The target is a bacterial DUF2442 domain-containing protein.

Target sequence: MKLQRFQNTGFTFSLLFADGKTILADLQPLIGAHISEQDLASARIDPDWGCLEFCNGAVDIDPVTLYRYAANRNEAYPPIHR

Starting nanobody, numbered sequentially along the chain: EVQLVESGGGLVQPGGSLRLSCAASGFTDSHYVIAWFRQAPGKEREGVSGIDTDTNIRYYADSVKGRFTISSDNAKNTVYLQMNSLRPEDTAVYYCARLRGPITSTLGVSDVEYWGKGTLVTVSS

A model of the two together, with the target as the first chain:
């Protein structure tokens, strides 16, 4: 599952995946401990792997993990924590 | 009690590949952050790659991005570093480490809570 396009306002992302689905998700519970609000401007897609990455590729998230997280935000799942 | 055991080091020619393993034991937490560091002769220990075993959020140093891939097999409590397109500059002792905190855009020795003993990787003709 690859990420094809995205748009974001802060931690709120609109995510288009290779299956044609667009999912609107708050990514703060997933990435907020890893990525500062300032770093969000560095968001991009790695063209080879289709992963969401930040900080010139230094930090990335697996697209299957991203898809699963975004789809589950419409269900009553607990947030990821430490 | 907490142990990190590296394996898979060895001698390889330039352009070759090698896969390092880090077997973790003695952890009480179900989620943890593992990273690889390396130290070349005469150099300071530097961060190479890291992974959050719960979220699969990953870190790569610029010098290895695109050549090295980190992954986790949580059923085996093992983290792997696949090293492709190896260069002589990759010659170092590679250390597995557990981090105190989350993956961020930097990876330094001050982030480390526990160190493994290291495994030697030599890239030479």
């Amino acid at each position: 599952m690859k990420l094809q396009r995205f748009q974001n306002t802060g931690f709120t992302f609109s995510l288009l995946f290779a299956d044609g689905k667009t999912i609107l998700a708050d990514l703060q519970p997933l990435i907020g401990a890893h990525i500062s609000e300032q770093d969000l401007a560095s968001a991009r897609i790695d063209p080879d792997w289709g992963c969401l990455e930040f900080c010139n590729g230094a930090v990335d998230i697996d697209p299957v993990t991203l898809y699963r997280y975004a789809a589950n935000r419409n269900e009553a799942y607990p947030p990821i924590h430490r | 009690e907490v142990q990190l055991v590296e394996s898979g080091g060895g001698l390889v020619q330039p352009g070759g590949s090698l896969r390092l393993s880090c077997a973790a034991s003695g952890f009480t937490d179900s989620h943890y952050v593992i990273a690889w560091f390396r130290q070349a002769p005469g150099k300071e220990r530097e961060g190479v790659s890291g992974i959050d075993t719960d979220t699969n959020i990953r870190y790569y140093a610029d010098s290895v991005k695109g050549r090295f891939t980190i992954s986790s097999d949580n059923a085996k409590n093992t983290v792997y570093l696949q090293m492709n397109s190896l260069r002589p500059e990759d010659t170092a002792v590679y250390y597995c480490a557990r981090l105190r905190g989350p993956i961020t855009s930097t990876l330094g020795v001050s982030d480390v809570e526990y160190w493994g003993k290291g495994t030697l990787v030599t890239v030479s003709s």

All structures and changes in binding described here are computational predictions, not laboratory measurements.

What happens when T55K puts a long, positively charged lysine into the nanobody's CDR2 loop? The design is predicted to bind better and becomes the parent sequence for the next round. Lys55 rests against the target's Leu30, as the threonine did, while its neighbor Asn56 gains a backbone-to-backbone hydrogen bond with the target's Asp62. The benefit may therefore come from how the loop settles against the target.

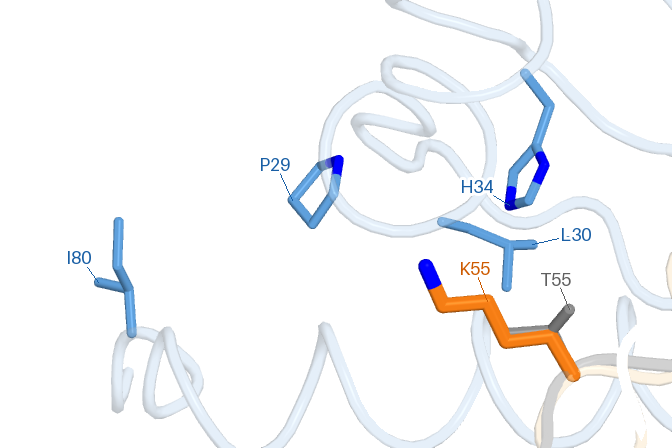
T55K near target residues Pro29, Leu30 and His34, with the old side chain in gray, the new one in orange and the target's residues in blue. In every panel, a dashed line is a polar contact in that particular model; a bond that most other predictions lack is treated as absent in the text.

How does a lysine fare in CDR1, through S30K? Predicted binding is essentially unchanged, and the parent sequence keeps its serine. Neither residue makes lasting contact with the target, so the added charge probably has nothing to pair with.

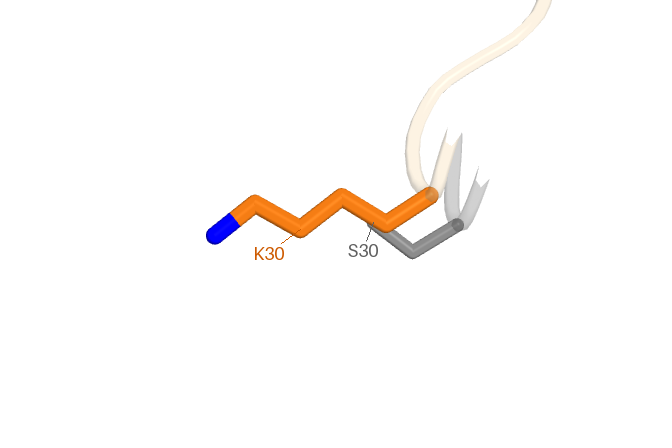
S30K, with no target residue near enough to be drawn.

What if S105L replaces a small polar residue in CDR3 with a larger hydrophobic one? The mutation is computed to be strongly unfavorable and is dropped. Ser105 lies against the target's Cys55, whereas with leucine the nanobody can no longer be placed reliably on the target. One possible reading is that the site has too little room for a long, branched side chain.

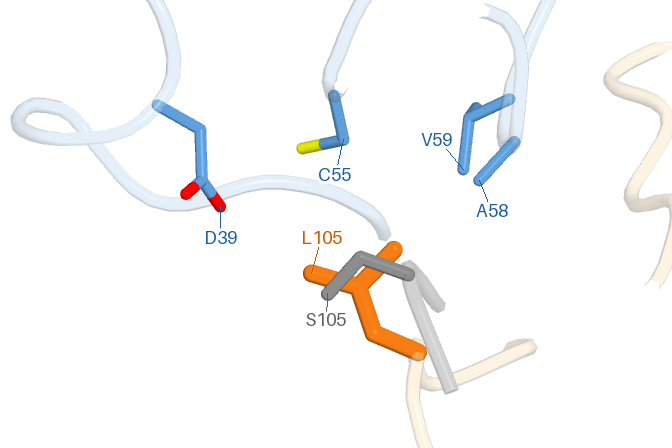
S105L with target residues Asp39, Cys55, Ala58 and Val59.

Does it matter if V33T exchanges a methyl group for a hydroxyl in CDR1? It does: the change is computed to be favorable, and Thr33 joins the parent sequence. Neither valine nor the similarly shaped threonine touches the target consistently, so the contacts do not explain the gain.

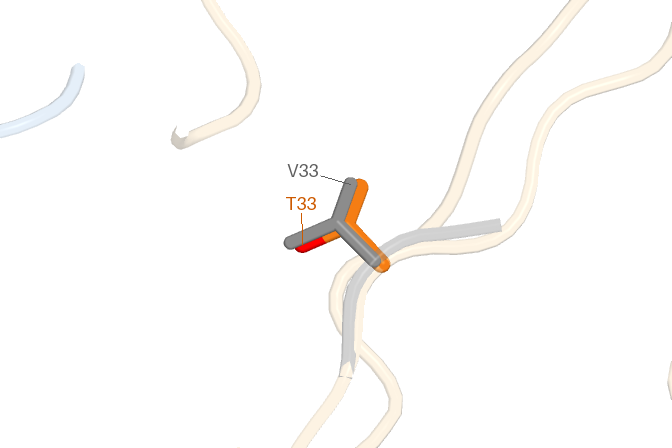
V33T, with no target residue within drawing range.

What comes of lengthening an acidic side chain in CDR2 with D52E? The result is computed to be neutral, so Asp52 stays. Aspartate only grazes the target's His34, while glutamate reaches far enough to lie against it. The nanobody also gains a salt bridge from Arg58 to the target's Asp62 and a contact between Thr69 and the target's Trp49. Extra contacts in a model do not always add up to better predicted binding.

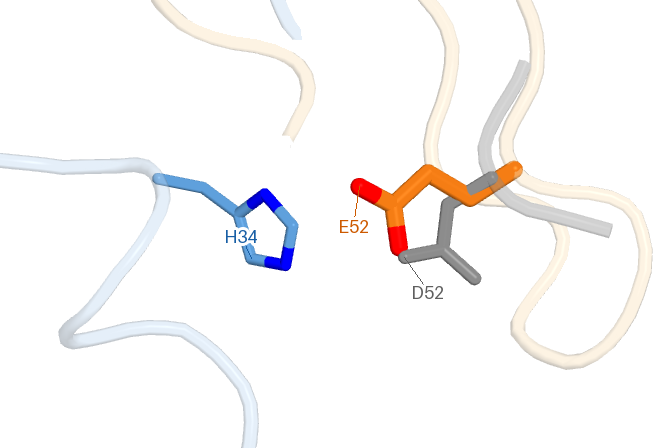
D52E beside the target's His34.

How does the design respond when I57V trims a carbon from a hydrophobic CDR2 residue? It is predicted to bind worse, and isoleucine is retained. Ile57 touches both His34 and Ile61 of the target, but valine keeps only the His34 contact. New contacts from the nanobody's Asp52 to target His34 and from its Asn56 to target Thr65 do not make up the difference. The longer side chain seems to be needed to reach the nonpolar surface of Ile61.

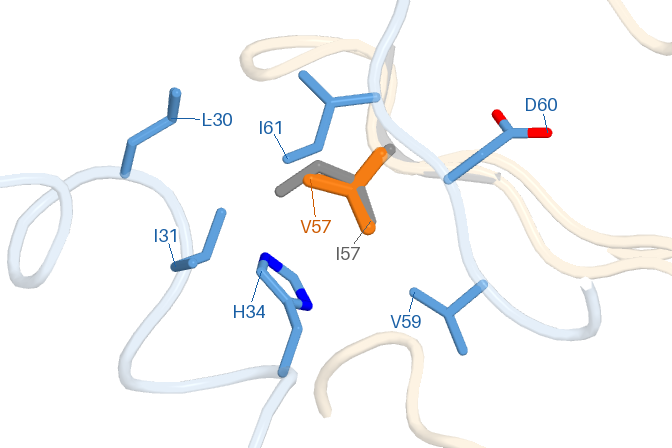
I57V among target residues Leu30, Ile31, His34, Val59 and Ile61.

What about I103L in CDR3, which keeps the side chain's size but moves its branch point? This mutation is computed to be unfavorable and is not kept. Both residues form a hydrogen bond from their backbone to the target's His34, so the contacts offer no clear cause. Isoleucine branches closer to the backbone, which may help hold the loop in a suitable shape.

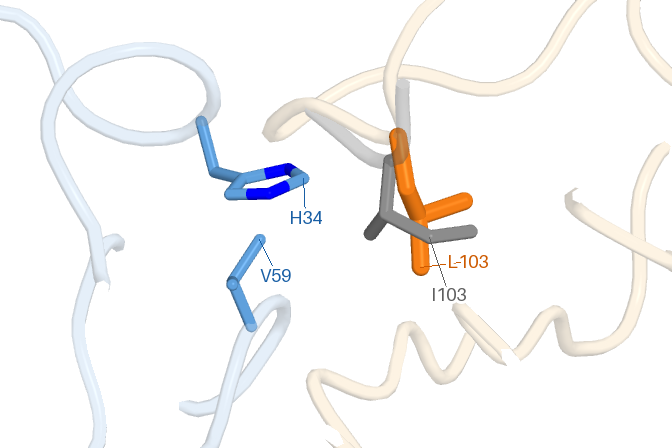
I103L with the target's His34 and Val59.

Back in CDR2, what does an aromatic ring do when introduced by D52Y? The nanobody is predicted to bind worse, and the parent sequence keeps Asp52. Tyrosine presses against the target's His34, which aspartate hardly reaches. Glutamate made that contact without penalty, so the cost plausibly lies in the ring's bulk or the loss of negative charge.

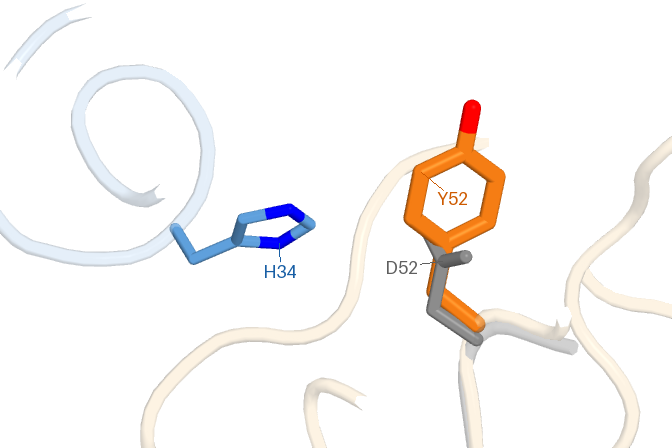
D52Y next to the target's His34.

And if I103G removes that CDR3 side chain altogether? Predicted binding is far worse, and the mutation is discarded. With isoleucine, the backbone here bonds to the target's His34; with glycine, no dependable bound arrangement emerges. Glycine can make the same backbone bond in principle, but it is very flexible, which supports the idea that Ile103 helps shape the loop.

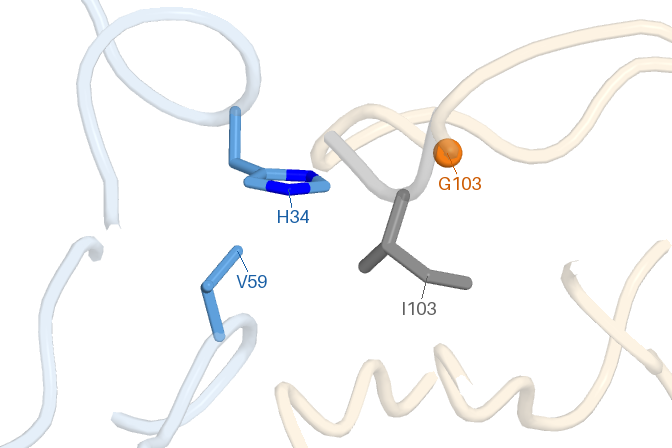
I103G alongside target residues His34 and Val59.

One position further along CDR3, what is the effect of T104K? The design is predicted to bind about as well as before, so Thr104 remains. Threonine only brushes the target's Ala33, His34 and Val59, while lysine donates a hydrogen bond to the backbone of Ala33. That bond may be worth little more than the cost of restraining a flexible side chain and drawing it away from water.

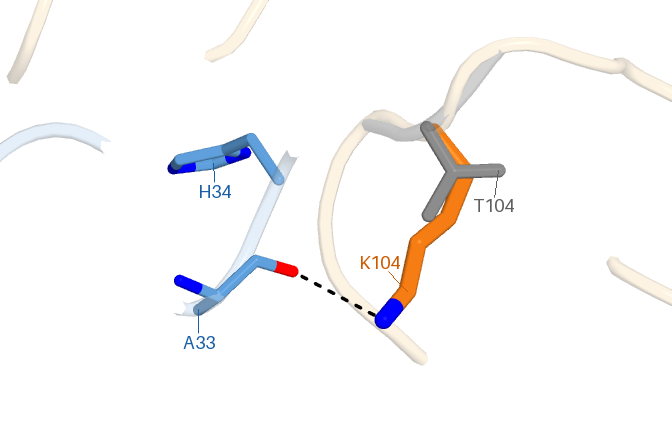
T104K with the target's Ala33 and His34.

How does CDR3 take to a proline, introduced by S105P? The mutation is computed to be favorable and enters the parent sequence. Pro105 keeps serine's contact with the target's Cys55 and adds one with its Val59, while the nanobody's Arg58 gains a salt bridge to the target's Asp62. That bridge also appeared with the neutral D52E, so it is unlikely to be the whole explanation. Proline's compact ring may fit a nonpolar patch that leucine could not, and may stiffen the loop too.

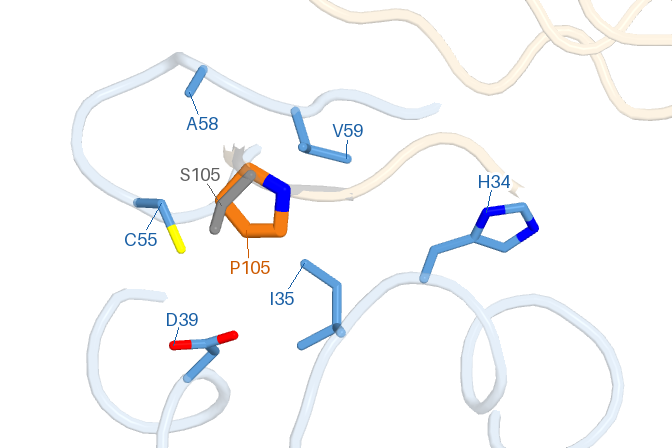
S105P with target residues including His34, Ile35, Cys55 and Val59.

With Pro105 now in place nearby, what does I103L do on a second try? It is computed to be strongly unfavorable, and Ile103 stays. The backbone bond to the target's His34 survives, but the nanobody's Lys55 loses a hydrogen bond that it makes by this stage to the backbone of the target's Leu30. A small change of shape in CDR3 can apparently affect how CDR2 sits.

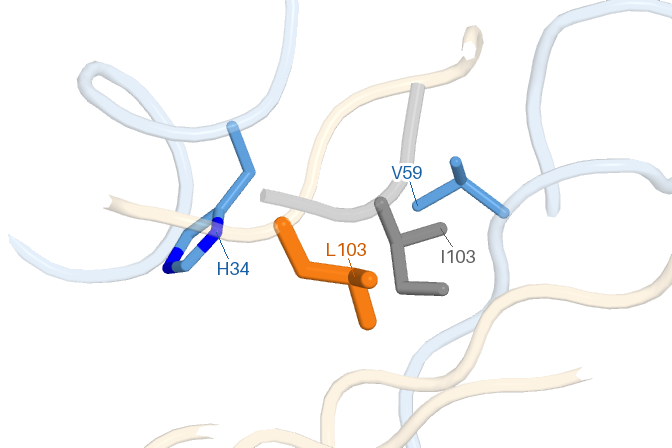
I103L in the Pro105 background, with the target's His34 and Val59.

What does a proline do in CDR2, through D52P? This design is predicted to bind far worse and is set aside. Although Asp52 makes only glancing contact with the target's His34, the proline variant yields no trustworthy model of the complex. Proline restricts backbone angles and lacks an amide hydrogen, so it may distort the loop that presents the nanobody's residues 55 to 58.

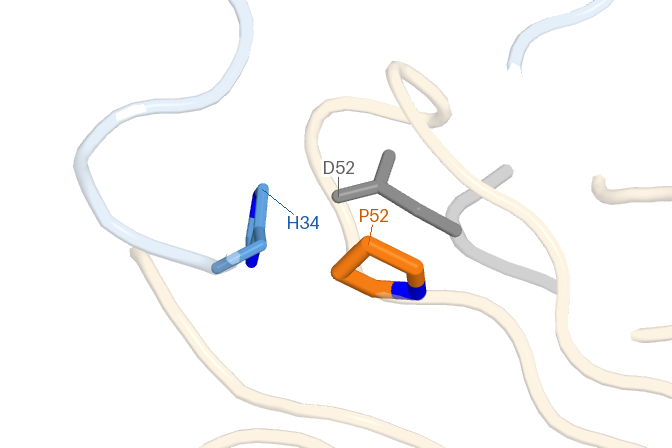
D52P near the target's His34.

What happens when D54L and N56Y together replace two small polar CDR2 residues with larger, more hydrophobic ones? The pair is predicted to improve binding, and both pass into the parent sequence. Position 54 has no steady contact with the target as either aspartate or leucine. Tyr56 preserves asparagine's backbone hydrogen bond with the target's Asp62 and also packs against that residue. This added packing could contribute, but neither mutation is tested alone, so the gain belongs to the pair.

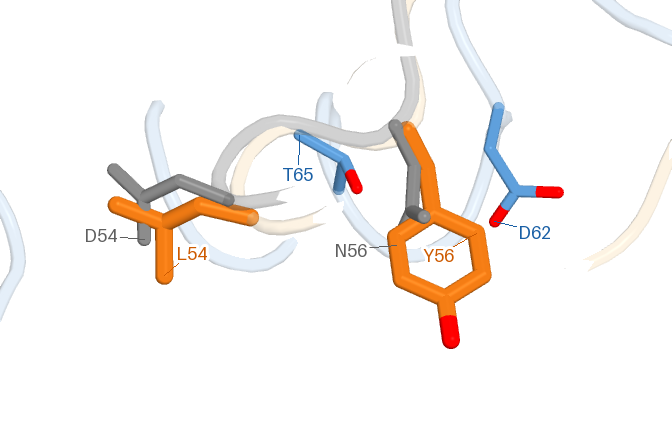
N56Y and D54L with target residues Asp62 and Thr65.

How about combining Y56H, a smaller ring in CDR2, with P105S, a return to serine in CDR3? The combination is computed to be unfavorable, and neither mutation is kept. His56 retains both the backbone bond and the packing with the target's Asp62. Ser105 still touches the target's Cys55 but loses Val59, and the nanobody's Arg58 loses its salt bridge to Asp62. These losses mirror the gains from S105P, which points toward the missing proline, though histidine may have an effect as well.

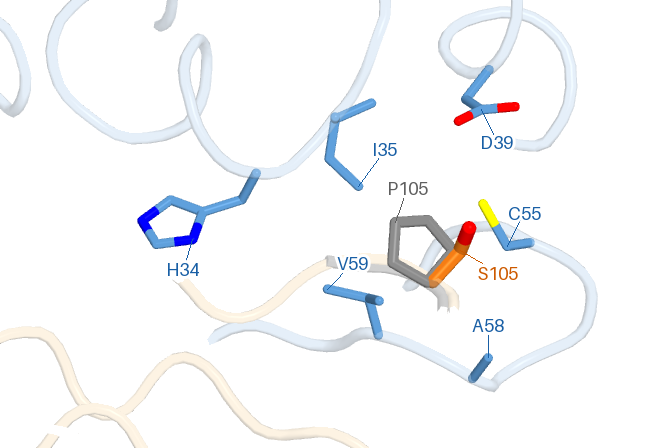
P105S with target residues including His34, Ile35, Cys55 and Val59.

What follows when K55N puts a shorter, uncharged side chain into CDR2? The nanobody is predicted to bind worse, so lysine is retained. In the parent sequence, Lys55 hydrogen-bonds to the target's Leu30 backbone and to His34, lies against that histidine, and bonds through its own backbone to the target's Thr65. Asparagine keeps only the hydrogen bond to His34. The nanobody's Tyr56 also loses its backbone bond to the target's Asp62, and both Tyr56 and Arg58 stop packing there. Since threonine also does less well, lysine's reach or charge probably helps seat this whole stretch.

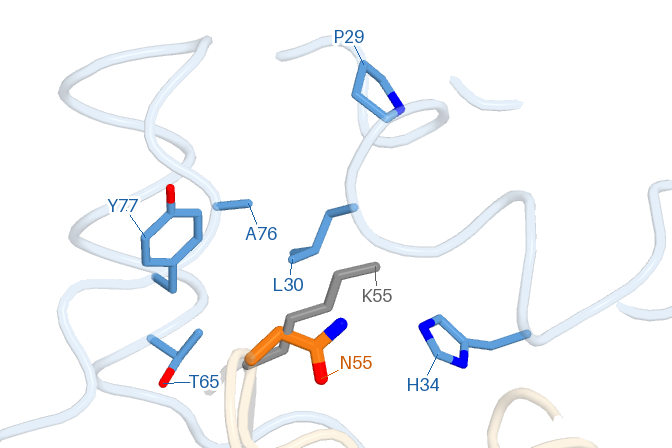
K55N with target residues including Pro29, Leu30, His34 and Thr65.

The best design overall carries V33T, D54L, T55K, N56Y and S105P. It is predicted to bind far better than the starting nanobody, and its interface is modelled with confidence.

Final sequence: EVQLVESGGGLVQPGGSLRLSCAASGFTDSHYTIAWFRQAPGKEREGVSGIDTLKYIRYYADSVKGRFTISSDNAKNTVYLQMNSLRPEDTAVYYCARLRGPITPTLGVSDVEYWGKGTLVTVSS

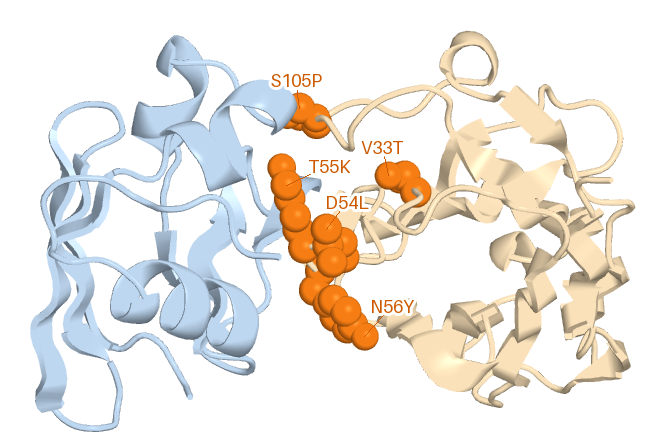
The whole final complex, with the target in pale blue, the nanobody in pale orange and the side chains that differ from the start as orange spheres.

Against this target, the predictions favor a binder that pairs its backbone with the target's segment from Ala58 to Asp62. The nanobody's Tyr56, Arg58 and Tyr60 do this with the target's Asp62, Asp60 and Ala58, respectively. Positive side chains complement the acidic surface, with Arg58 bridging to the target's Asp60 and Asp62, and framework Lys65 to its Glu53 and Asp60. Framework residues Tyr60 and Thr69 also lie against the target's Trp49. Binder positions 58, 60, 65 and 69 are never mutated, so their importance is inferred from the modelled contacts alone.

Among the binder positions tested, the predictions favor a long, positive lysine at 55 beside the target's Leu30 and His34, and an isoleucine at 57 that reaches its Ile61. In CDR3 they favor isoleucine at 103 and a compact proline at 105 against the target's Cys55 and Val59. Leu54 and Tyr56 are favored as a pair, and Thr33 for reasons the contacts leave open. The predictions disfavor shorter side chains at 55 or 57, leucine or glycine at 103, leucine at 105, and tyrosine or proline at 52, where either acidic residue serves. Lysine at 30 or 104 brings no computed benefit, so positive charge appears useful only where it is well placed.